Our target is a protein from Bacteroidales that contains a peptidase S9 prolyl oligopeptidase catalytic domain. The site we care about is a patch of helices and loops where hydrophobic side chains lie among charged and polar ones.

Here is the target's sequence: MIILTILLYMSIWASATPCRYTDSDFSFNVWSYNNITLPYRETVITAGGTQQKPILVIYLHGGLKRGSDNVRQMNEDAIYTIADYLCRNRINAFMIVPQCPDSLAWGVQTNEIIKNLVDEYMNKGKVDPDRIYLMGGSMGGTGVWKMASAYPYLFAAVMPVAGNPDTVDAALLANTPVCTVMGTGDNLMDIAPVTSFMERLKELNGETILDVENGWSHIKTCTESYTDKRLNWIFNHIRSSK

And here is our starting design, a minibinder of 67 residues: MKLSLDELEERLEALLKEFQKAVAADTGSNEEHDEYFAQFDALRAQLDAQHPDADPKTEVVRMLDFI

In silico complex, binder last:
Amino acid sequence: MIILTILLYMSIWASATPCRYTDSDFSFNVWSYNNITLPYRETVITAGGTQQKPILVIYLHGGLKRGSDNVRQMNEDAIYTIADYLCRNRINAFMIVPQCPDSLAWGVQTNEIIKNLVDEYMNKGKVDPDRIYLMGGSMGGTGVWKMASAYPYLFAAVMPVAGNPDTVDAALLANTPVCTVMGTGDNLMDIAPVTSFMERLKELNGETILDVENGWSHIKTCTESYTDKRLNWIFNHIRSSK
Amino acid sequence: MKLSLDELEERLEALLKEFQKAVAADTGSNEEHDEYFAQFDALRAQLDAQHPDADPKTEVVRMLDFI
């Protein structure tokens, strides 16, 4: 009776527990490099079992969430959409969400400290070094463009959402699969620089998706771009040695 | 002064554009950051006072909830 009851509860609990990540599933961490301290949150998704080496997913938040509290950056629904997708598709992953200091934007200094953190994951054997992914929206989308260009052979694929690639040389992205999403109702970001950049990248034989969503506002684009189709495309890439 | 939902949205969008420019310029300070958020809070307070029955799906409400 008691043993059967315990097994029934465990079975019901396991079958009724959805892949639904929240803020509380992400641990609080700090990384320091070159006299900069970078707060970050981390979750570990083990839905794929013990035989699968985890991927690494890095999410770059928008400019409204800069700070040092290691809390505000978690108020972007995209984080949980991505984590839930990984869980539902039984993909083992480390997912990290660094917080940009409110005195900076994503750029050279943050790229160096995030790269140093990524090196720690690889050097410890925690993740598949050929399956590292970078994504984010708004300031985070611009940050994805910048970091992918700074490290042209690091990422298996990247997803800059509602970002600006204006300062980036498309030649540096030619070997990195890119999925980018822009909304025609976005009054904060211009589509033309993105369209021009993606045309240049296609001329360089880059593997690219540009999706333009009719009527989507900036915030809707940042929130709703992480569809199963796009995430499936992103996470099915494995880094090409070049 | 009572503002329509559209006028509140226009003010919030203008403020977000200024904020985005400050972020892109990488010249902001903690004091400038706090000033922007005080203005976002003021727009939220005005929305709540003047439009207590606004549809949660209204764009300005969605924008302020994101912030």

The binder's first helix lies against target Leu64, Met139 and Leu188. Its second brings Phe37 and Phe40 to that same Leu64, and its third sets Phe66 against target Leu64, Glu76 and Ile219. Every complex we discuss is modelled, and every outcome is a prediction drawn from those models rather than a measurement.

We begin by changing binder lysine 17 to isoleucine, phenylalanine 66 to leucine and isoleucine 67 to methionine. This candidate ranks worse than the start, which remains the running best. Originally, Lys17 rests on target Asn187 and Leu188, while Phe66 and Ile67 both meet target Leu64. The model cannot place the variant reliably, so its new contacts are unknown.

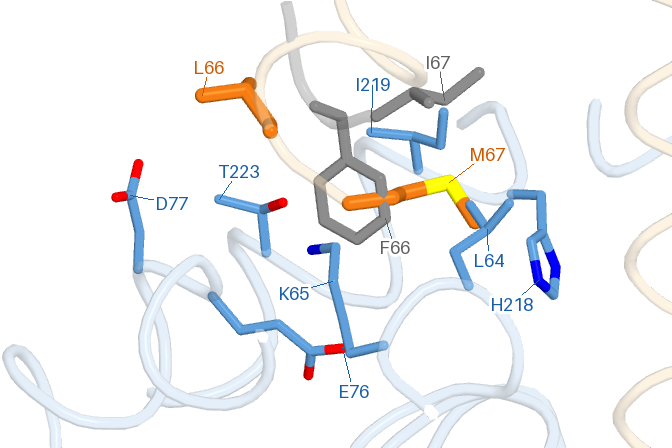
Phenylalanine 66 to leucine and isoleucine 67 to methionine, overlaid on the earlier pose, with old side chains gray, new ones orange and target residues, including Leu64, Glu76 and Ile219, blue. Each close-up shows one of several predicted models, with close polar atoms joined by dashes; only those that persist from model to model count as bonds in the text.

Next come valine 23 to leucine and isoleucine 67 to glutamine, and the candidate scores below the start. Val23, in the first helix, had touched target Arg66 and Met139, and Ile67 had touched target Leu64. Extra bulk or extra polarity might disturb that packing, but we have no dependable structure to check.

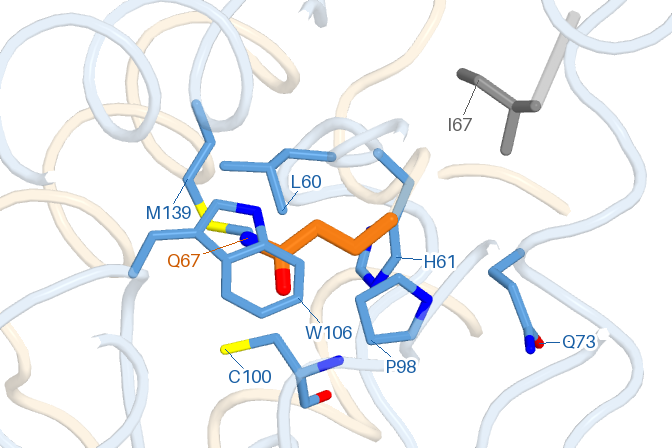
Isoleucine 67 to glutamine, overlaid on the earlier pose, with target His61, Gln73 and Trp106.

Now take phenylalanine 37 to asparagine, phenylalanine 66 to glutamine and isoleucine 67 to leucine. This candidate ranks far better and becomes the running best. In the second helix, Phe37 lay against target Leu64 and Arg72, whereas Asn37 hydrogen bonds to target Arg66 and touches Asp102. Gln66 leaves target Leu64, keeps Glu76 and Ile219, and hydrogen bonds to the side chain and backbone of Asp77. Leu67 settles against target His218, Ile219 and Cys222, its backbone bonding to that of target Leu64. Amides plausibly suit these charged surroundings better than phenyl rings, but the whole pose shifts, and no edit can take the credit alone.

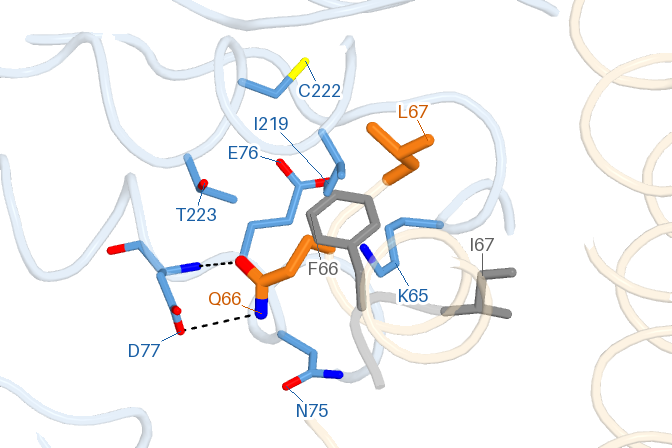
Phenylalanine 66 to glutamine and isoleucine 67 to leucine, with target Asp77, Ile219 and Cys222.

On that background we try phenylalanine 19 to tyrosine, valine 23 to isoleucine and aspartate 34 to asparagine. The result is expected to be a much weaker binder. In the first helix, Tyr19 gains a hydrogen bond to target Arg66 but loses Met139, while Ile23 keeps valine's contacts. In the second, Asn34 removes a like charge near target Asp102, yet gives up a bond to the Ser103 backbone. The losses may outweigh the gains.

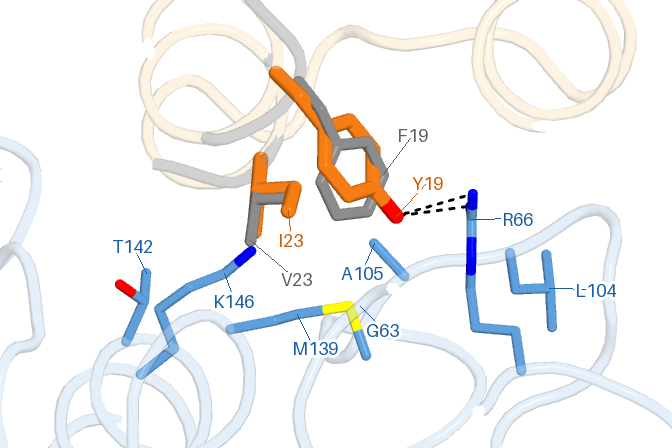
Valine 23 to isoleucine and phenylalanine 19 to tyrosine, with target Arg66, Ala105 and Met139.

What about valine 23 to glutamine, aspartate 34 to threonine and asparagine 37 to tyrosine? This candidate scores far below the running best. It replaces the valine resting on target Ala105 and Met139, along with the side chains bonding to target Ser103 and Arg66. Its placement is too uncertain to tell us which matters most.

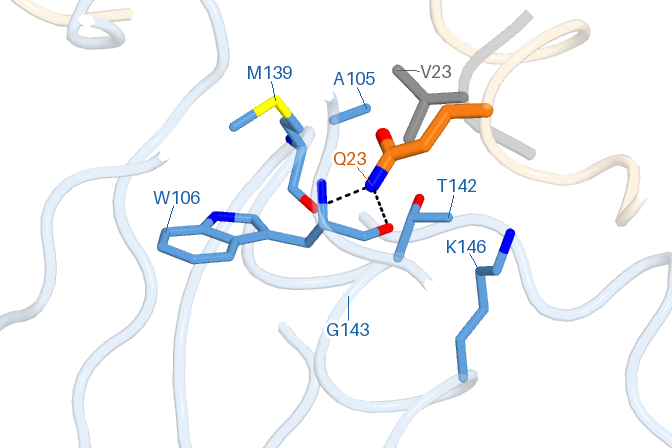
Valine 23 to glutamine, with target Ala105, Met139 and Thr142.

Changing leucine 16 to phenylalanine and glutamate 59 to tyrosine makes the design less likely to bind, by the model. In the first helix, Phe16 keeps target Leu188 and adds Leu64. In the third, Tyr59 trades a hydrogen bond to target Ser217 for packing against Ser217 and Ile219. Meanwhile binder Gln66 loses the side chain of target Asp77, so the larger rings may cost polar contacts.

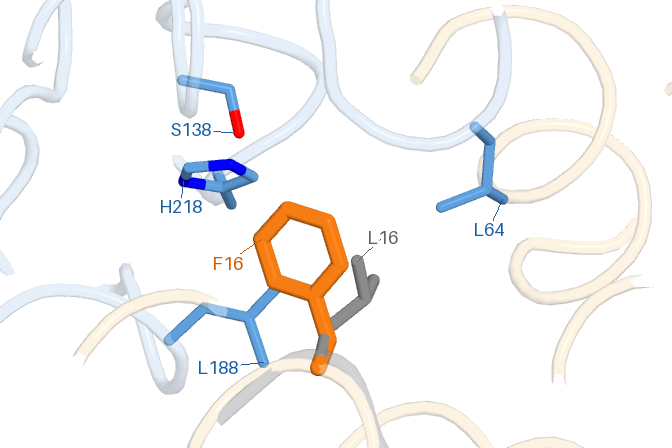
Leucine 16 to phenylalanine, with target Leu64, Ser138 and Leu188.

Glutamine 66 to tyrosine, on its own, ranks worse. The hydrogen bonds to target Asp77 disappear, as does the packing against Glu76, Ile219 and Thr223, and Tyr66 makes only a backbone bond to target Lys65. We can infer that a flexible amide fits beside this acidic stretch better than an aromatic ring does.

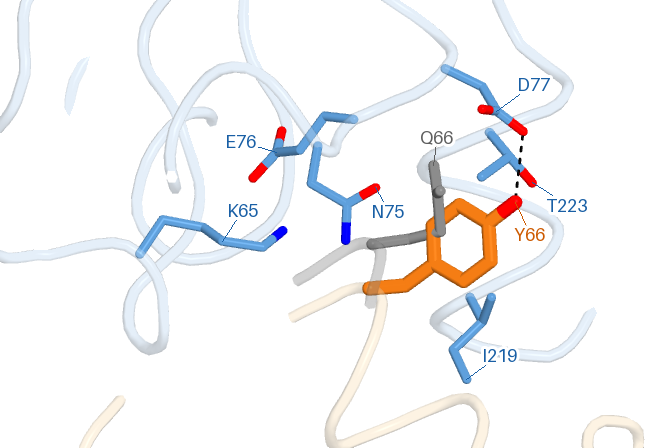
Glutamine 66 to tyrosine, with target Lys65, Asp77 and Ile219.

In the second helix, we change asparagine 30 to tryptophan and arginine 44 to asparagine. The candidate ranks far worse. Asn30 had rested on target Ser103, and Arg44 had no consistent partner on the target. No trustworthy pose emerges, and those modest contacts do not explain so large a drop.

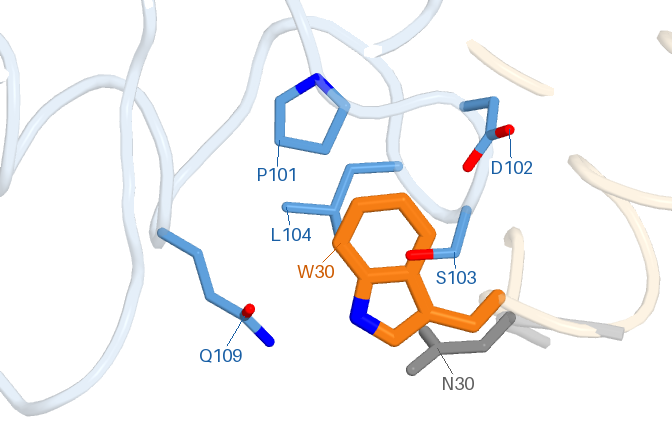
Asparagine 30 to tryptophan, overlaid on the earlier pose, with target Ser103, Leu104 and Gln109.

Histidine 33 to alanine, in the same helix, is expected to give a weaker binder. His33 lay across target Ser103 and Leu104, with its backbone bonded to target Arg66. Ala33 keeps only Ser103, and the salt bridge from binder Asp41 to target Arg72 also goes. A methyl group is probably too small to cover this loop.

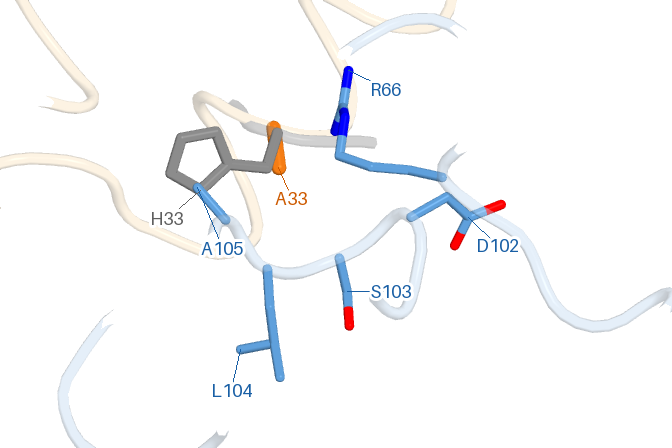
Histidine 33 to alanine, with target Arg66, Ser103 and Leu104.

Our next candidate combines glutamate 13 to serine, glutamate 59 to leucine and arginine 62 to lysine. It scores below the running best. Glu13 had leaned on target Leu188, Glu59 had bonded to target Ser217, and Arg62 had bonded to target Thr223 while lying against Ile219. The replacements only graze the target, which suggests that reach and hydrogen bonding matter somewhere in this group.

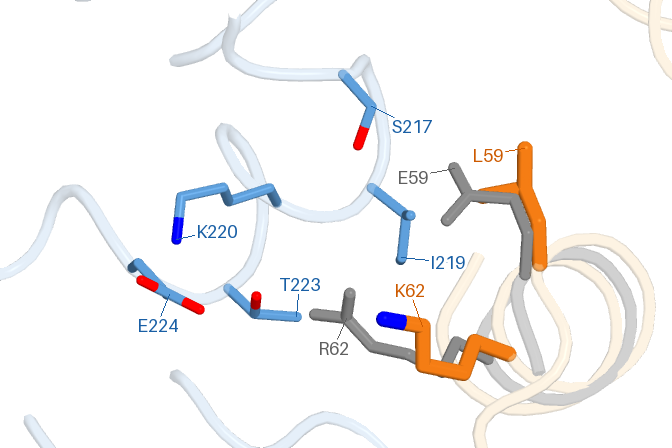
Arginine 62 to lysine and glutamate 59 to leucine, with target Ser217, Ile219 and Thr223.

With glutamine 66 to alanine and leucine 67 to glutamine, the model finds binding far less likely. It offers no reliable arrangement, so we reason from the old contacts. Alanine cannot reproduce glutamine's side-chain bonds to target Asp77, and a polar Gln67 may sit poorly against target Ile219 and Cys222.

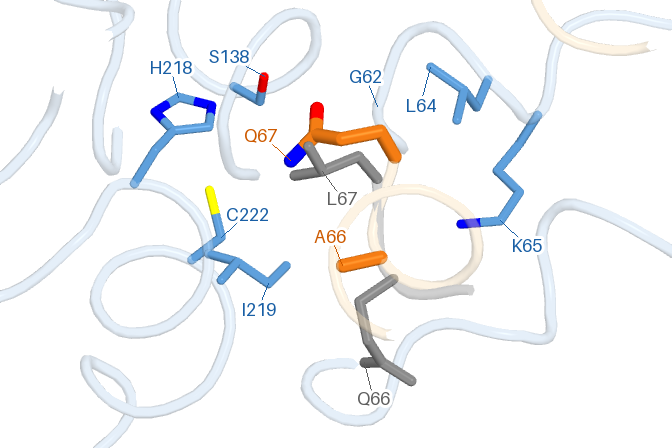
Leucine 67 to glutamine and glutamine 66 to alanine, overlaid on the earlier pose, with target His218, Ile219 and Cys222.

Now consider histidine 33 to tyrosine. This candidate ranks better, and we carry it forward as the running best. Tyr33 preserves histidine's backbone bond to target Arg66 and its packing against Ser103 and Leu104, and also reaches Ala105. Alanine, histidine and tyrosine thus form a series in which covering more of this target loop appears to help.

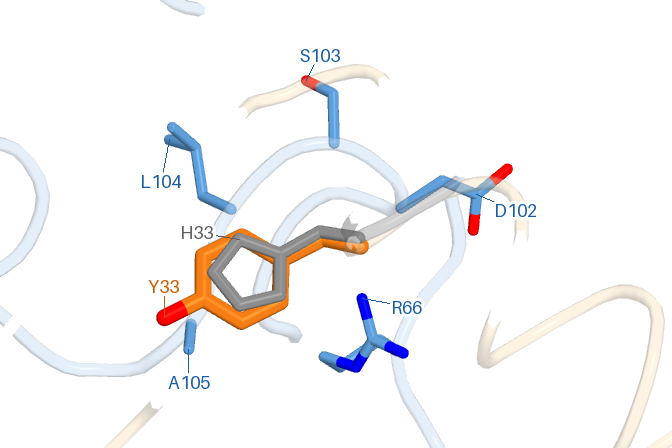
Histidine 33 to tyrosine, with target Ser103, Leu104 and Ala105.

We then change glutamine 20 to asparagine and the binder's own leucine 64 to phenylalanine. This is expected to be a stronger binder, and it becomes the running best. In the first helix, the shorter Asn20 stays against target Met189 but loses a hydrogen bond to Ser138. In the third, Phe64 still meets target Leu64 and adds a backbone bond to target Lys65. Binder Leu12 now reaches target Leu64 too. Better burial of that leucine is a plausible reason, though neither edit is tested separately.

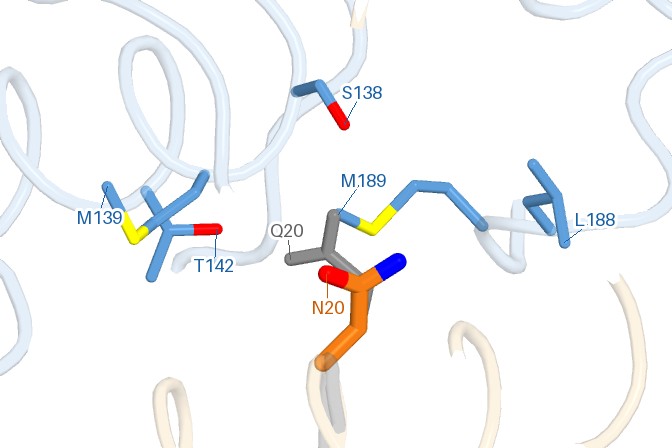
Glutamine 20 to asparagine, with target Ser138, Met139 and Met189.

Phenylalanine 19 to valine, asparagine 30 to glycine and glutamine 66 to valine together score far below the running best. Phe19 had covered target Gly63, Arg66 and Met139, while Val19 scarcely reaches the surface. Val66 keeps target Ile219 but forfeits the bonds to Asp77. Position 30 makes little contact either way, although glycine can loosen a helix. Any of these could contribute.

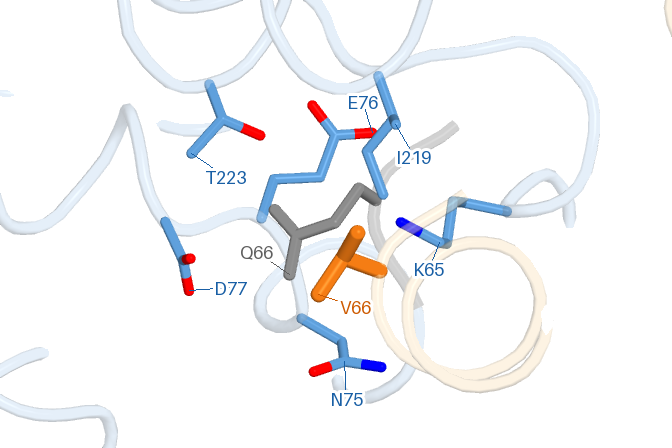
Glutamine 66 to valine, with target Lys65, Asp77 and Ile219.

Lysine 17 to isoleucine, this time alone, ranks about the same and is not kept. Ile17 loses lysine's hydrogen bond to the backbone of target Asn187 but still lies against Leu188. That bond seems dispensable here, with either side chain supplying the hydrocarbon for packing.

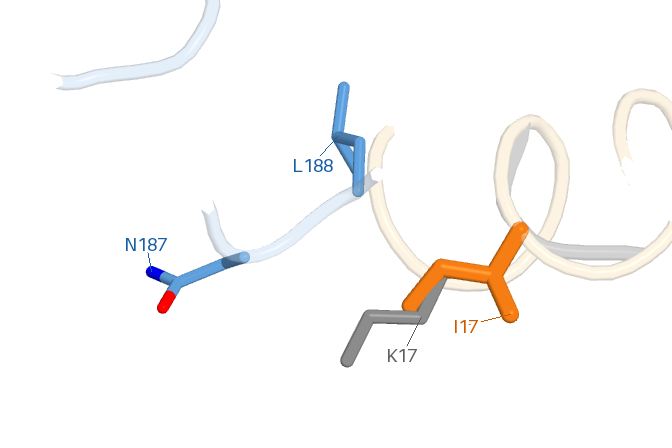
Lysine 17 to isoleucine, with target Asn187 and Leu188.

Aspartate 55 to serine scores roughly level with the running best, which stays as it is. This position lies in a binder loop, and neither side chain has a lasting contact with the target, which probably explains the indifference.

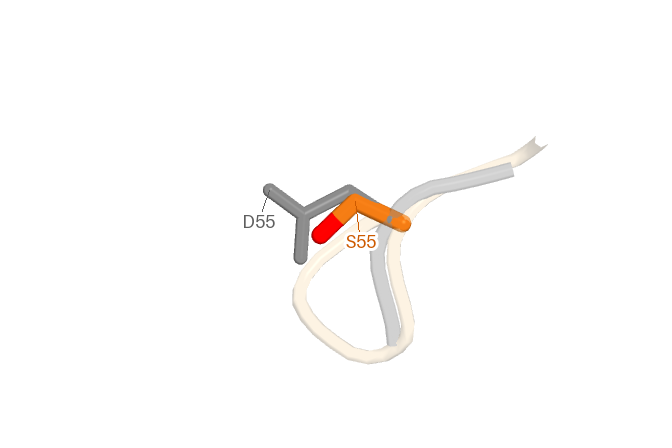
Aspartate 55 to serine, with no target residue near enough to be drawn.

Phenylalanine 19 to glutamate makes binding less likely, by the model. Glu19 still touches target Gly63 and Met139, and it adds a salt bridge to Arg66 and a hydrogen bond to the target's Leu64 backbone. Elsewhere, however, binder Leu12 leaves target Leu64, and binder Val23 leaves target Ala105. Burying a charge means stripping away its water, and the new bonds may not repay that cost and the loss of the ring.

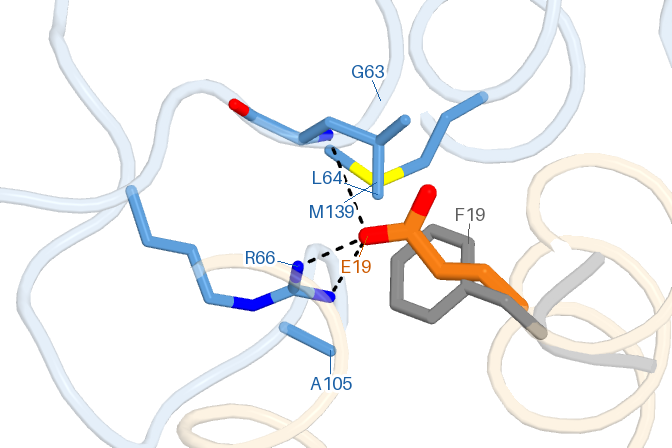
Phenylalanine 19 to glutamate, with target Gly63, Arg66 and Met139.

Pairing leucine 16 to tyrosine with lysine 17 to isoleucine leaves the ranking essentially unchanged, and neither edit is carried forward. Tyr16 keeps leucine's contacts with target Leu64 and Leu188 and adds hydrogen bonds to target Ser138 and the Gly63 backbone. Ile17 again loses target Asn187, and binder Phe64 loses its bond to target Lys65. Gains and losses may simply cancel.

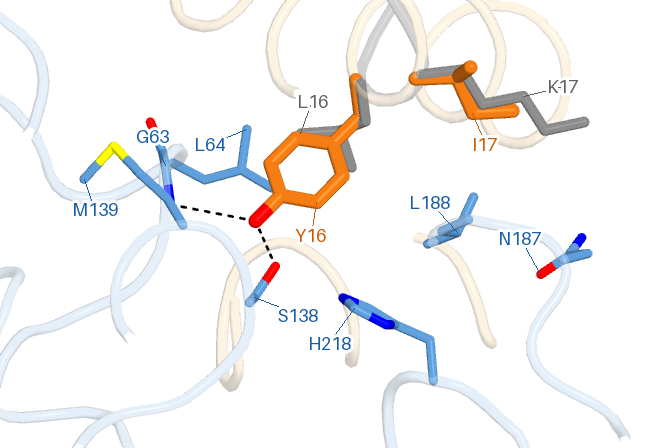
Leucine 16 to tyrosine and lysine 17 to isoleucine, with target Gly63, Ser138 and Leu188.

The best design overall therefore carries Asn20, Tyr33, Asn37, Phe64, Gln66 and Leu67. It ranks far better than the start, and its interface is predicted with confidence.

Here is its sequence: MKLSLDELEERLEALLKEFNKAVAADTGSNEEYDEYNAQFDALRAQLDAQHPDADPKTEVVRMFDQL

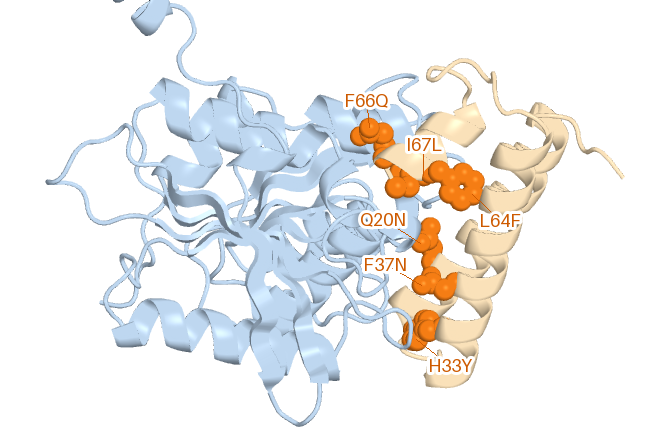
The whole final complex, with the target pale blue, the binder pale orange and the side chains that differ from the start as orange spheres.

So what does this target want from a binder? The predictions favor hydrophobic cover for target Leu64, supplied by binder Leu12, Leu16, Phe40 and Phe64, and for target Met139, supplied by binder Phe19 and Val23. Single edits give the clearest support for an uncharged ring at binder position 19, a large aromatic at 33 to span target Ser103 to Ala105, and glutamine at 66 to bond with target Asp77. The predictions also favor a small amide at binder position 37 beside target Arg66, leucine at 67 against target Ile219 and Cys222, and the binder's pairing of Asn20 with Phe64, though that evidence comes from combined edits.

Binder positions 17 and 55 tolerate the replacements we have seen. What the predictions discourage is a negative charge at 19, a very small side chain at 33, giving up the amide at 66 and, less certainly, a polar side chain at 67. They favor keeping the packing and the polar partners together, since an added hydrogen bond or salt bridge does not by itself make a design rank better.